Engineer: The target is bacterial 2-hydroxy-3-keto-5-methylthiopentenyl-1-phosphate phosphatase: MKRIVFCDFDGTITQTETFVAMLKHFTPVLAERLLPEIYAKRLTLREGVRRFIQSIPSVRYSEIIEFTRTQPIRPGLLELLDLLDAEAIPFVVISGGLKGMVESVLNPLHDRIHAIHAMEVDTRGTFLQVHSAYESGTELVAKAQIMANYEADQTIAIGDSITDLNMALAASIVFARSPLTRYLEERNQPYIPWNDFFEVRDYLRNHILSRPLEQSLRSH

The starting minibinder is: MTKEEKILKQFIKFMEKLLKKNPTPDEVAYVMYWYDQKLLKASEEIRKEFKKKQQKFFKEFLKLQ

Predicted structure:
């Protein structure tokens, strides 16, 4: 059986919404004006994020990378990766943030991660430019489309926010934390709650990867 | 329609789609458990119908093995 894990970065691997924290730190005035418009859906996430990033001088990109490196990561990621490696399950990171930000946090683990999908940054001009191969009408990074390009018998999604909803609705097995749990509950869609990656690892080991057929079906 | 009736309808819809995708035992177990917990305190009528549908889908799944 071919299994692949697709894991969000911001608020999932990192304990906080790292991309939003970066925007508030580097573009505080613009964040005050534009974040309410995005929340109210008067401005798309795609256009809003592009305006934020393109307002930042390219010379500041190294500061963004350093800011991101200090963000705390959620416990148990290494232990999850150990399980996935032992089972030959690829771990794919999908982020609506900047690829350099994601890579700066995950650099010690780069050999453990099958792929990182995020916005590409071009620093050659005076201001940062962003692009993504999977840009959609409202999103710069369409996570469900990225997941759909992989061939797998079972897809496992791990997420925490509205940007993960479409990926979660398409995945075989979903690990969700708040607020993603609320969006799934509203739609009566199944998920497994999680707080850290030890819990994800334990659930996979005990209920998905080593479970005999009879035990999997017995009490349900 | 009540909240519990909506959940039962979604269970049926989800299982019908799932069984067409050649699911694993673990996928079936995870879905059935989730909806069973959501309906745990539902009315006797809803619980009875849920168990009936659960048994029906379980038999259909075993035929696919």
């Amino acid at each position: 059986m071919k299994r692949i894990v697709f894991c969000d970065f911001d608020g999932t691997i990192t304990q906080t919404e790292t991309f939003v924290a970066m925007l508030k730190h580097f573009t505080p005035v613009l964040a005050e004006r534009l974040l309410p418009e995005i929340y109210a859906k008067r401005l798309t996430l795609r256009e809003g994020v592009r305006r934020f990033i393109q307002s930042i001088p390219s010379v500041r990109y190294s500061e963004i990378i350093e800011f991101t490196r200090t963000q705390p990561i959620r416990p148990g990621l290494l232990e999850l990766l150990d399980l996935l490696d032992a089972e030959a399950i690829p771990f794919v990171v999908i982020s609506g943030g900047l690829k350099g930000m994601v890579e700066s946090v995950l650099n010690p683990l780069h050999d453990r991660i099958h792929a990182i999908h995020a916005m590409e940054v071009d620093t050659r001009g005076t201001f940062l430019q962003v692009h993504s191969a999977y840009e959609s009408g409202t999103e710069l990074v369409a996570k469900a489309q990225i997941m759909a390009n992989y061939e797998a018998d079972q897809t496992i999604a791990i997420g925490d926010s509205i940007t993960d909803l479409n990926m979660a609705l398409a995945a075989s097995i979903v690990f969700a934390r708040s607020p993603l749990t609320r969006y799934l509950e509203e739609r009566n869609q199944p998920y497994i709650p999680w707080n850290d990656f030890f819990e994800v690892r334990d659930y996979l080991r005990n209920h998905i990867l080593s479970r005999p057929l009879e035990q999997s079906l017995r009490s349900h | 329609m009540t909240k519990e009736e909506k959940i039962l309808k979604q269970f049926i819809k989800f299982m019908e789609k799932l069984l067409k995708k050649n699911p694993t035992p673990d996928e079936v177990a995870y879905v059935m458990y989730w909806y069973d917990q959501k309906l745990l305190k539902a009315s006797e009528e809803i619980r009875k119908e849920f168990k009936k549908k659960q048994q029906k889908f379980f038999k259909e799944f075993l035929k696919l093995q």

Analyst: All structures and binding outcomes here are computational predictions, and none has been measured.

Engineer: What does K6E/Y33R do to the starting binder?

Analyst: Binder K6 only grazes target N188, and Y33 on helix 2 has no steady partner. The pair is predicted to improve binding and becomes the template. E6 stays peripheral, while R33 hydrogen-bonds to target Y203. Arginine's long polar reach may explain the gain, though neither substitution is tested alone.

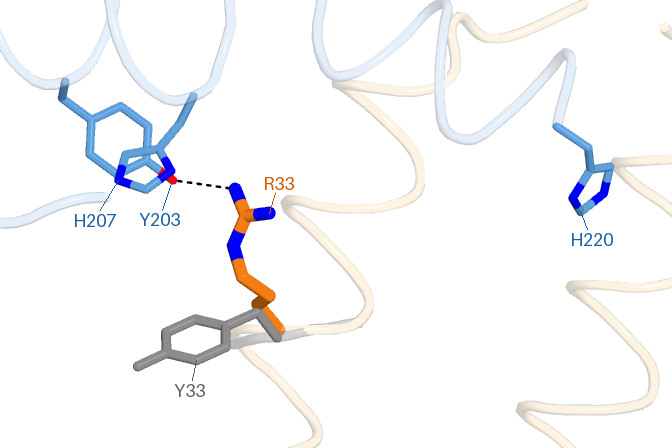
Y33R is shown with the old side chain gray, the new one orange, and target Y203, H207 and H220 blue. Throughout, dashed lines are the polar contacts of just the one model drawn; the text goes by what most predictions agree on, which may be fewer bonds.

Engineer: What about E6D/Q10M/E27Q/Y35R?

Analyst: Binder E6 and Q10 lie by target N188, E27 meets target Q154 and S172, and Y35 hydrogen-bonds to the target's N188 backbone and rests on P190. This design is predicted to destabilize the complex greatly. No reliable pose emerges, but replacing a ring against proline with a charged chain is one plausible cause.

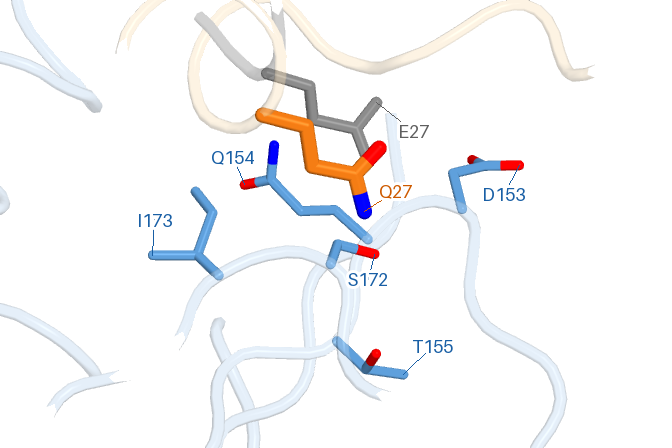
E27Q is overlaid on the template's pose near target Q154, S172 and I173.

Engineer: And E4D/Q10A, on helix 1?

Analyst: Binder E4 has no lasting contact, and Q10 leans on target N188. Binding is predicted to improve, so both substitutions enter the template. A10 still touches N188 and D4 remains free, leaving the gain unexplained by contacts.

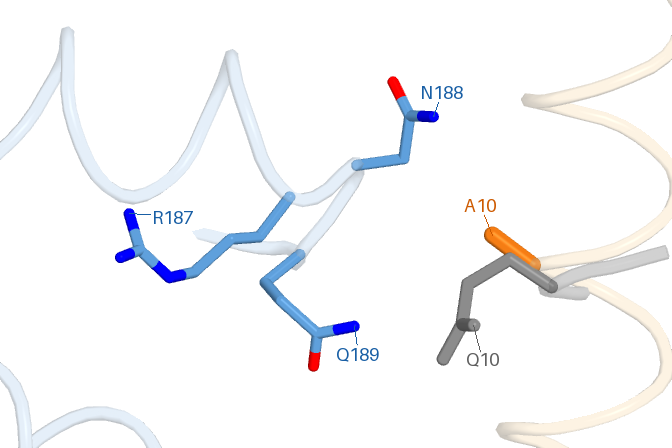
Q10A is shown beside target R187, N188 and Q189.

Engineer: How does Y30M/W34N fare?

Analyst: On binder helix 2, Y30 lies against target I173 and P190 through I192, while W34 covers target N188 through Y191. Both hydrogen-bond to the target's backbone. The pair is predicted to impair binding severely, and the binder cannot be placed with confidence. Smaller side chains probably cannot replace these broad rings, which combine packing with hydrogen bonding.

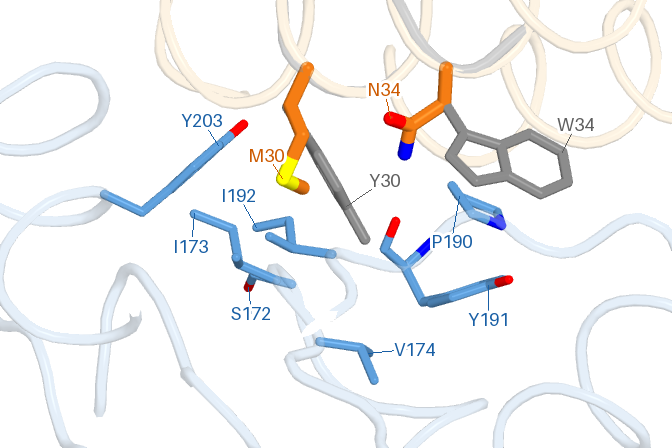
Y30M/W34N is overlaid on the template's pose near target I173, V174, P190 and Y191.

Engineer: What happens with F14S/D26F/Y30M/W34V?

Analyst: Binder F14 contacts target Q189 and P190, D26 meets target Q154 and I208, and Y30 and W34 cover the patch around P190. A large destabilization is predicted, with no dependable pose. Losing the same two helix 2 rings is a likely cause, although the other substitutions may contribute.

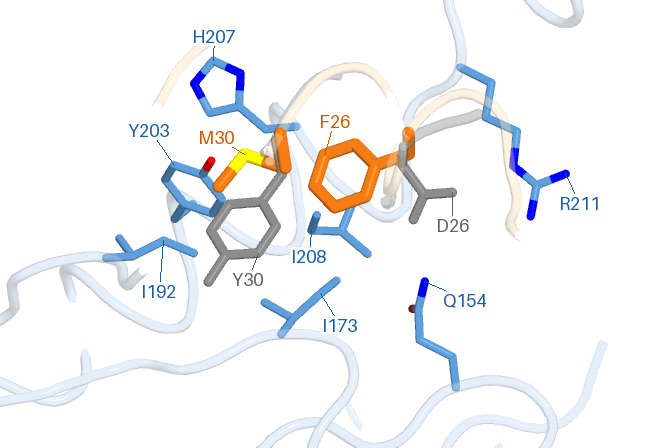
Y30M and D26F are superimposed on the template's pose by target Q154, I173, I192 and I208.

Engineer: And I7L/T24F/W34L/K38L?

Analyst: Binder I7 brushes target N188, loop residue T24 touches target M1 and hydrogen-bonds to Q154, W34 covers the P190 loop, and K38 forms a salt bridge with target E185. The set is predicted to impair binding sharply. Its pose is uncertain, but these hydrophobic replacements cannot preserve the polar links, which may be part of the cost.

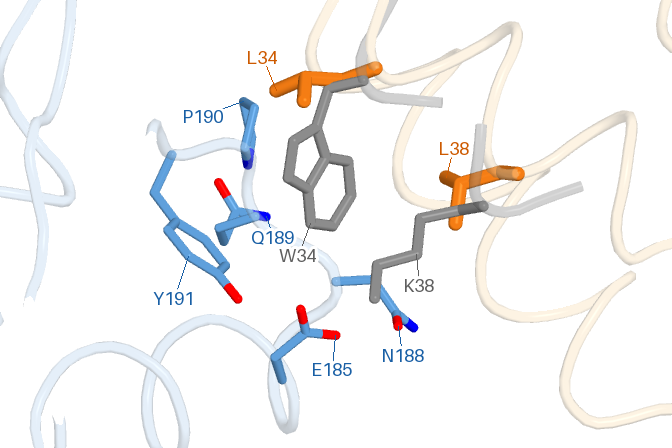
W34L and K38L are laid onto the template's pose near target E185, P190 and Y191.

Engineer: What does F14K/A29L/S43P/F58V do?

Analyst: Only binder F14 has steady contacts, with target Q189 and P190. This design is predicted to stabilize the complex and becomes the template. K14 retains P190, L29 reaches target L213, S216 and L217, V58 also meets L217, and P43 stays off the interface. Binder V28, D36 and L62 gain contacts with target L217, H220 and R218, respectively. Fuller hydrophobic packing along the target's C-terminal helix probably helps, though no single substitution can be credited.

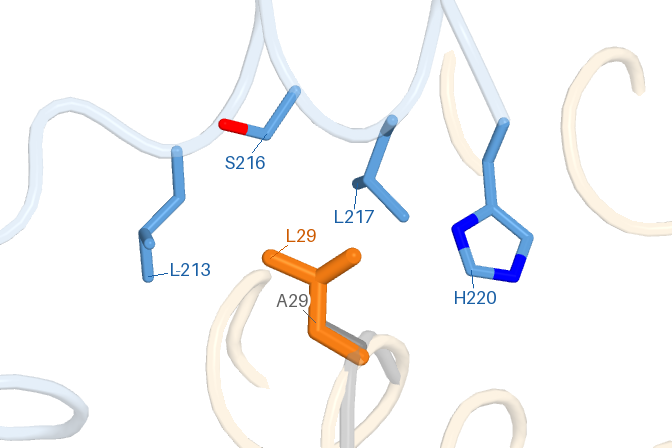
A29L is shown with target L213, S216, L217 and H220.

Engineer: How about E27S/V28D/K38Y/F61D?

Analyst: Binder E27 rests against target Q154, S172 and I173, V28 and F61 both touch target L217, and K38 pairs with target E185. Predicted binding is much impaired, and no trustworthy pose remains. Two carboxylates beside a leucine would likely be costly to bury, and the salt bridge is removed too.

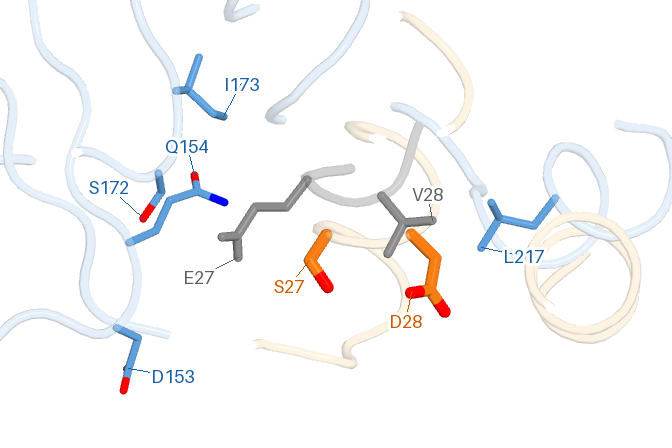
E27S and V28D are overlaid on the template's pose by target Q154, S172, I173 and L217.

Engineer: What comes of R33G/Y35I?

Analyst: In this template binder R33 merely skims target H207, while Y35 engages the target's N188 backbone and P190. The pair is predicted to destabilize the complex markedly. G33 grazes target H220, I35 has no steady contact, and binder T24 and E27 lose target Q154. Isoleucine may fit poorly where the ring sat, and glycine may loosen helix 2.

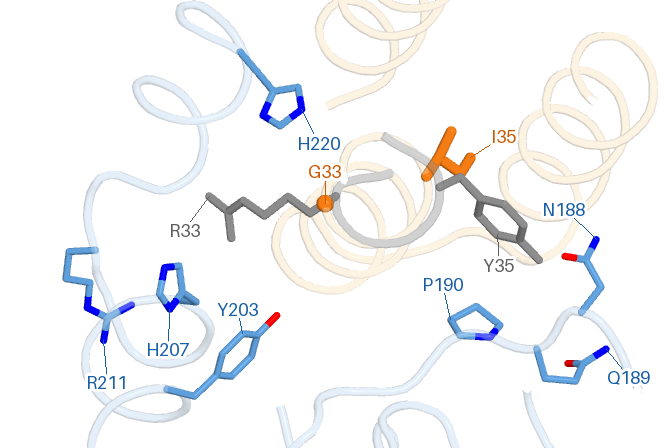
Y35I and R33G are shown with target N188, P190, H207 and H220.

Engineer: And Y35F/Q54A?

Analyst: Binder Y35 hydrogen-bonds to the target's N188 backbone, and Q54 on helix 3 to target H220. Predicted binding is essentially unchanged, and the template stays. Both bonds disappear, with F35 lightly touching N188 and P190. Neither bond seems essential, so the ring may matter more than the hydroxyl at position 35.

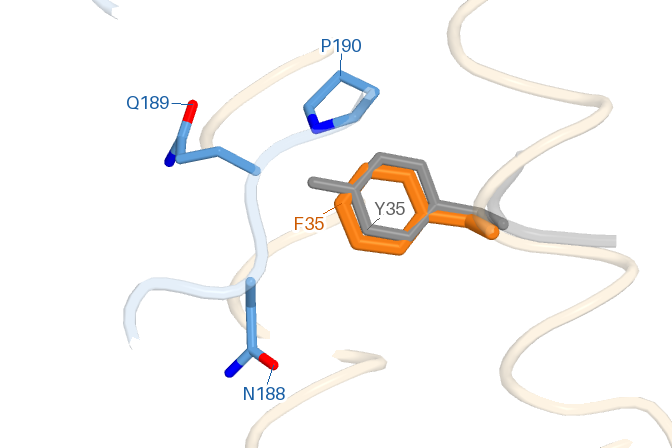
Y35F is shown beside target N188, Q189 and P190.

Engineer: What about I7K/A10L/Y30R/F61K?

Analyst: Binder I7 and A10 brush target N188, Y30 hydrogen-bonds to the target backbone at V174 and P190, and F61 contacts target L217. These substitutions are predicted to impair binding heavily. No pose is convincing, but charges at 30 and 61 probably suit their largely nonpolar surroundings poorly.

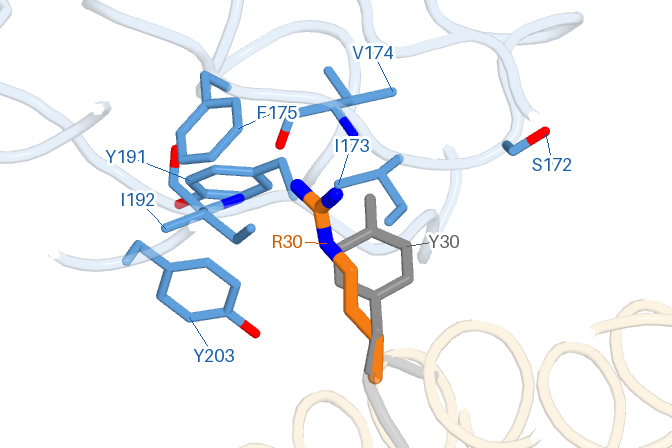
Y30R is laid onto the template's pose among target I173, V174, Y191 and I192.

Engineer: How does D26G/E27D compare?

Analyst: Binder D26 forms a salt bridge with target R3, hydrogen-bonds to Q154 and touches I208 and L213. Binder E27 lies along target Q154, S172 and I173. The complex is predicted to be far less stable. G26 makes only glancing contacts, while D27 hydrogen-bonds to Q154 but loses S172 and I173. Shorter reach at 27 and glycine's flexibility could both contribute.

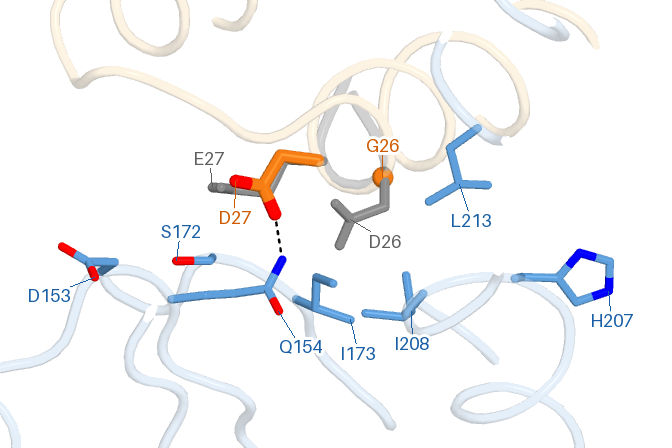
E27D and D26G are shown with target Q154, S172, I173, I208 and L213.

Engineer: What does I7Y/L29Y do?

Analyst: Binder I7 scarcely reaches target N188, while L29 sits against target L213, S216 and L217. The pair is predicted to impair binding greatly. Y7 gains a hydrogen bond to target E185, but Y29 keeps only L213, and contacts with target R218 and H220 are lost elsewhere. Tyrosine may be too bulky at 29 for close packing against the target helix.

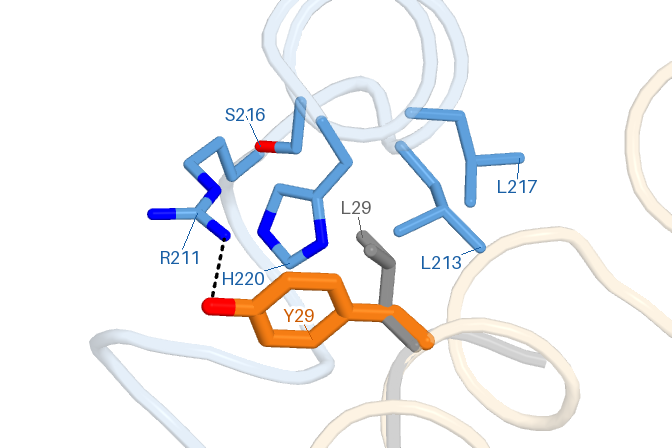
L29Y is shown near target L213, S216, L217 and H220.

Engineer: And D26S/Q54I?

Analyst: Binder D26 engages target R3, Q154, I208 and L213, and Q54 bonds to target H220. Predicted stability is about level, so the template is kept. S26 retains only I208, and I54 has no steady partner. The salt bridge thus looks dispensable, suggesting that D26G/E27D suffers from glycine or the shortened residue 27 more than from lost charge.

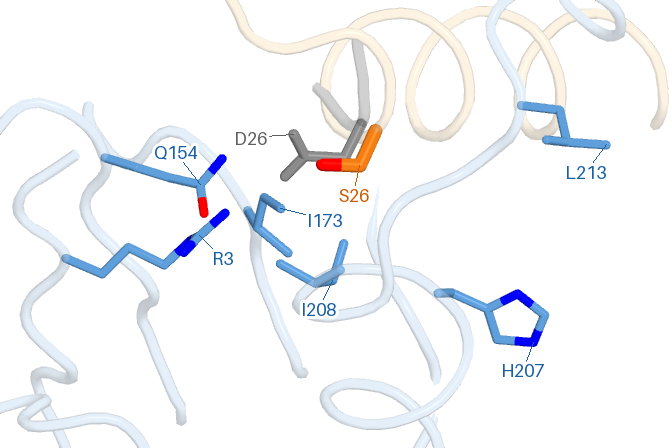
D26S is shown with target R3, Q154, I208 and L213.

Engineer: What happens with A10K/D26K/W34F/Y35F?

Analyst: Binder A10 grazes target N188, D26 pairs with target R3, and W34 and Y35 lie on the target loop around P190. This design is predicted to destabilize the complex strongly and yields no reliable pose. Since Y35F is tolerated alongside Q54A, suspicion falls on the added lysines or the smaller ring at 34.

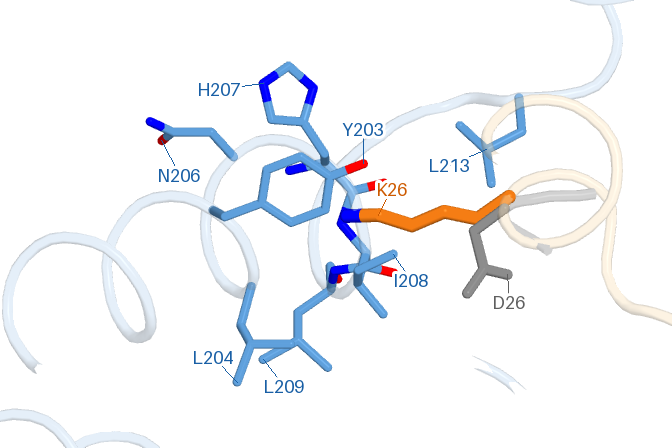
D26K is overlaid on the template's pose near target H207, I208 and L213.

Engineer: Which design is best overall?

Analyst: The template carrying E4D/K6E/Q10A/F14K/A29L/Y33R/S43P/F58V is predicted to bind far better than the start, with a confidently modelled interface: MTKDEEILKAFIKKMEKLLKKNPTPDEVLYVMRWYDQKLLKAPEEIRKEFKKKQQKFVKEFLKLQ

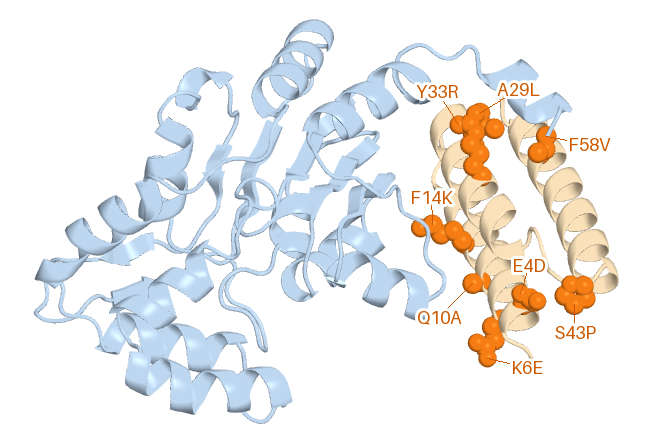
The final complex shows the target in pale blue and the binder in pale orange, with side chains that differ from the start as orange spheres.

Engineer: What does this target want from a binder?

Analyst: The predictions favor a binder whose helix 2 spans two patches, although every design changes several residues, so individual roles are inferred. Around target I173 and N188 through I192, they favor aromatic binder residues: Y30, W34, and tyrosine or phenylalanine at 35. Against target L213 and L217, they favor leucine at binder position 29, supported by nonpolar V28, V58 and F61.

Binder T24, E27 and K38 provide contacts with polar target residues and seem worth keeping, while 26 tolerates serine and 54 tolerates alanine or isoleucine. The predictions argue against removing the central rings, placing charges beside target L217, putting tyrosine at binder position 29, or introducing glycine into helix 2.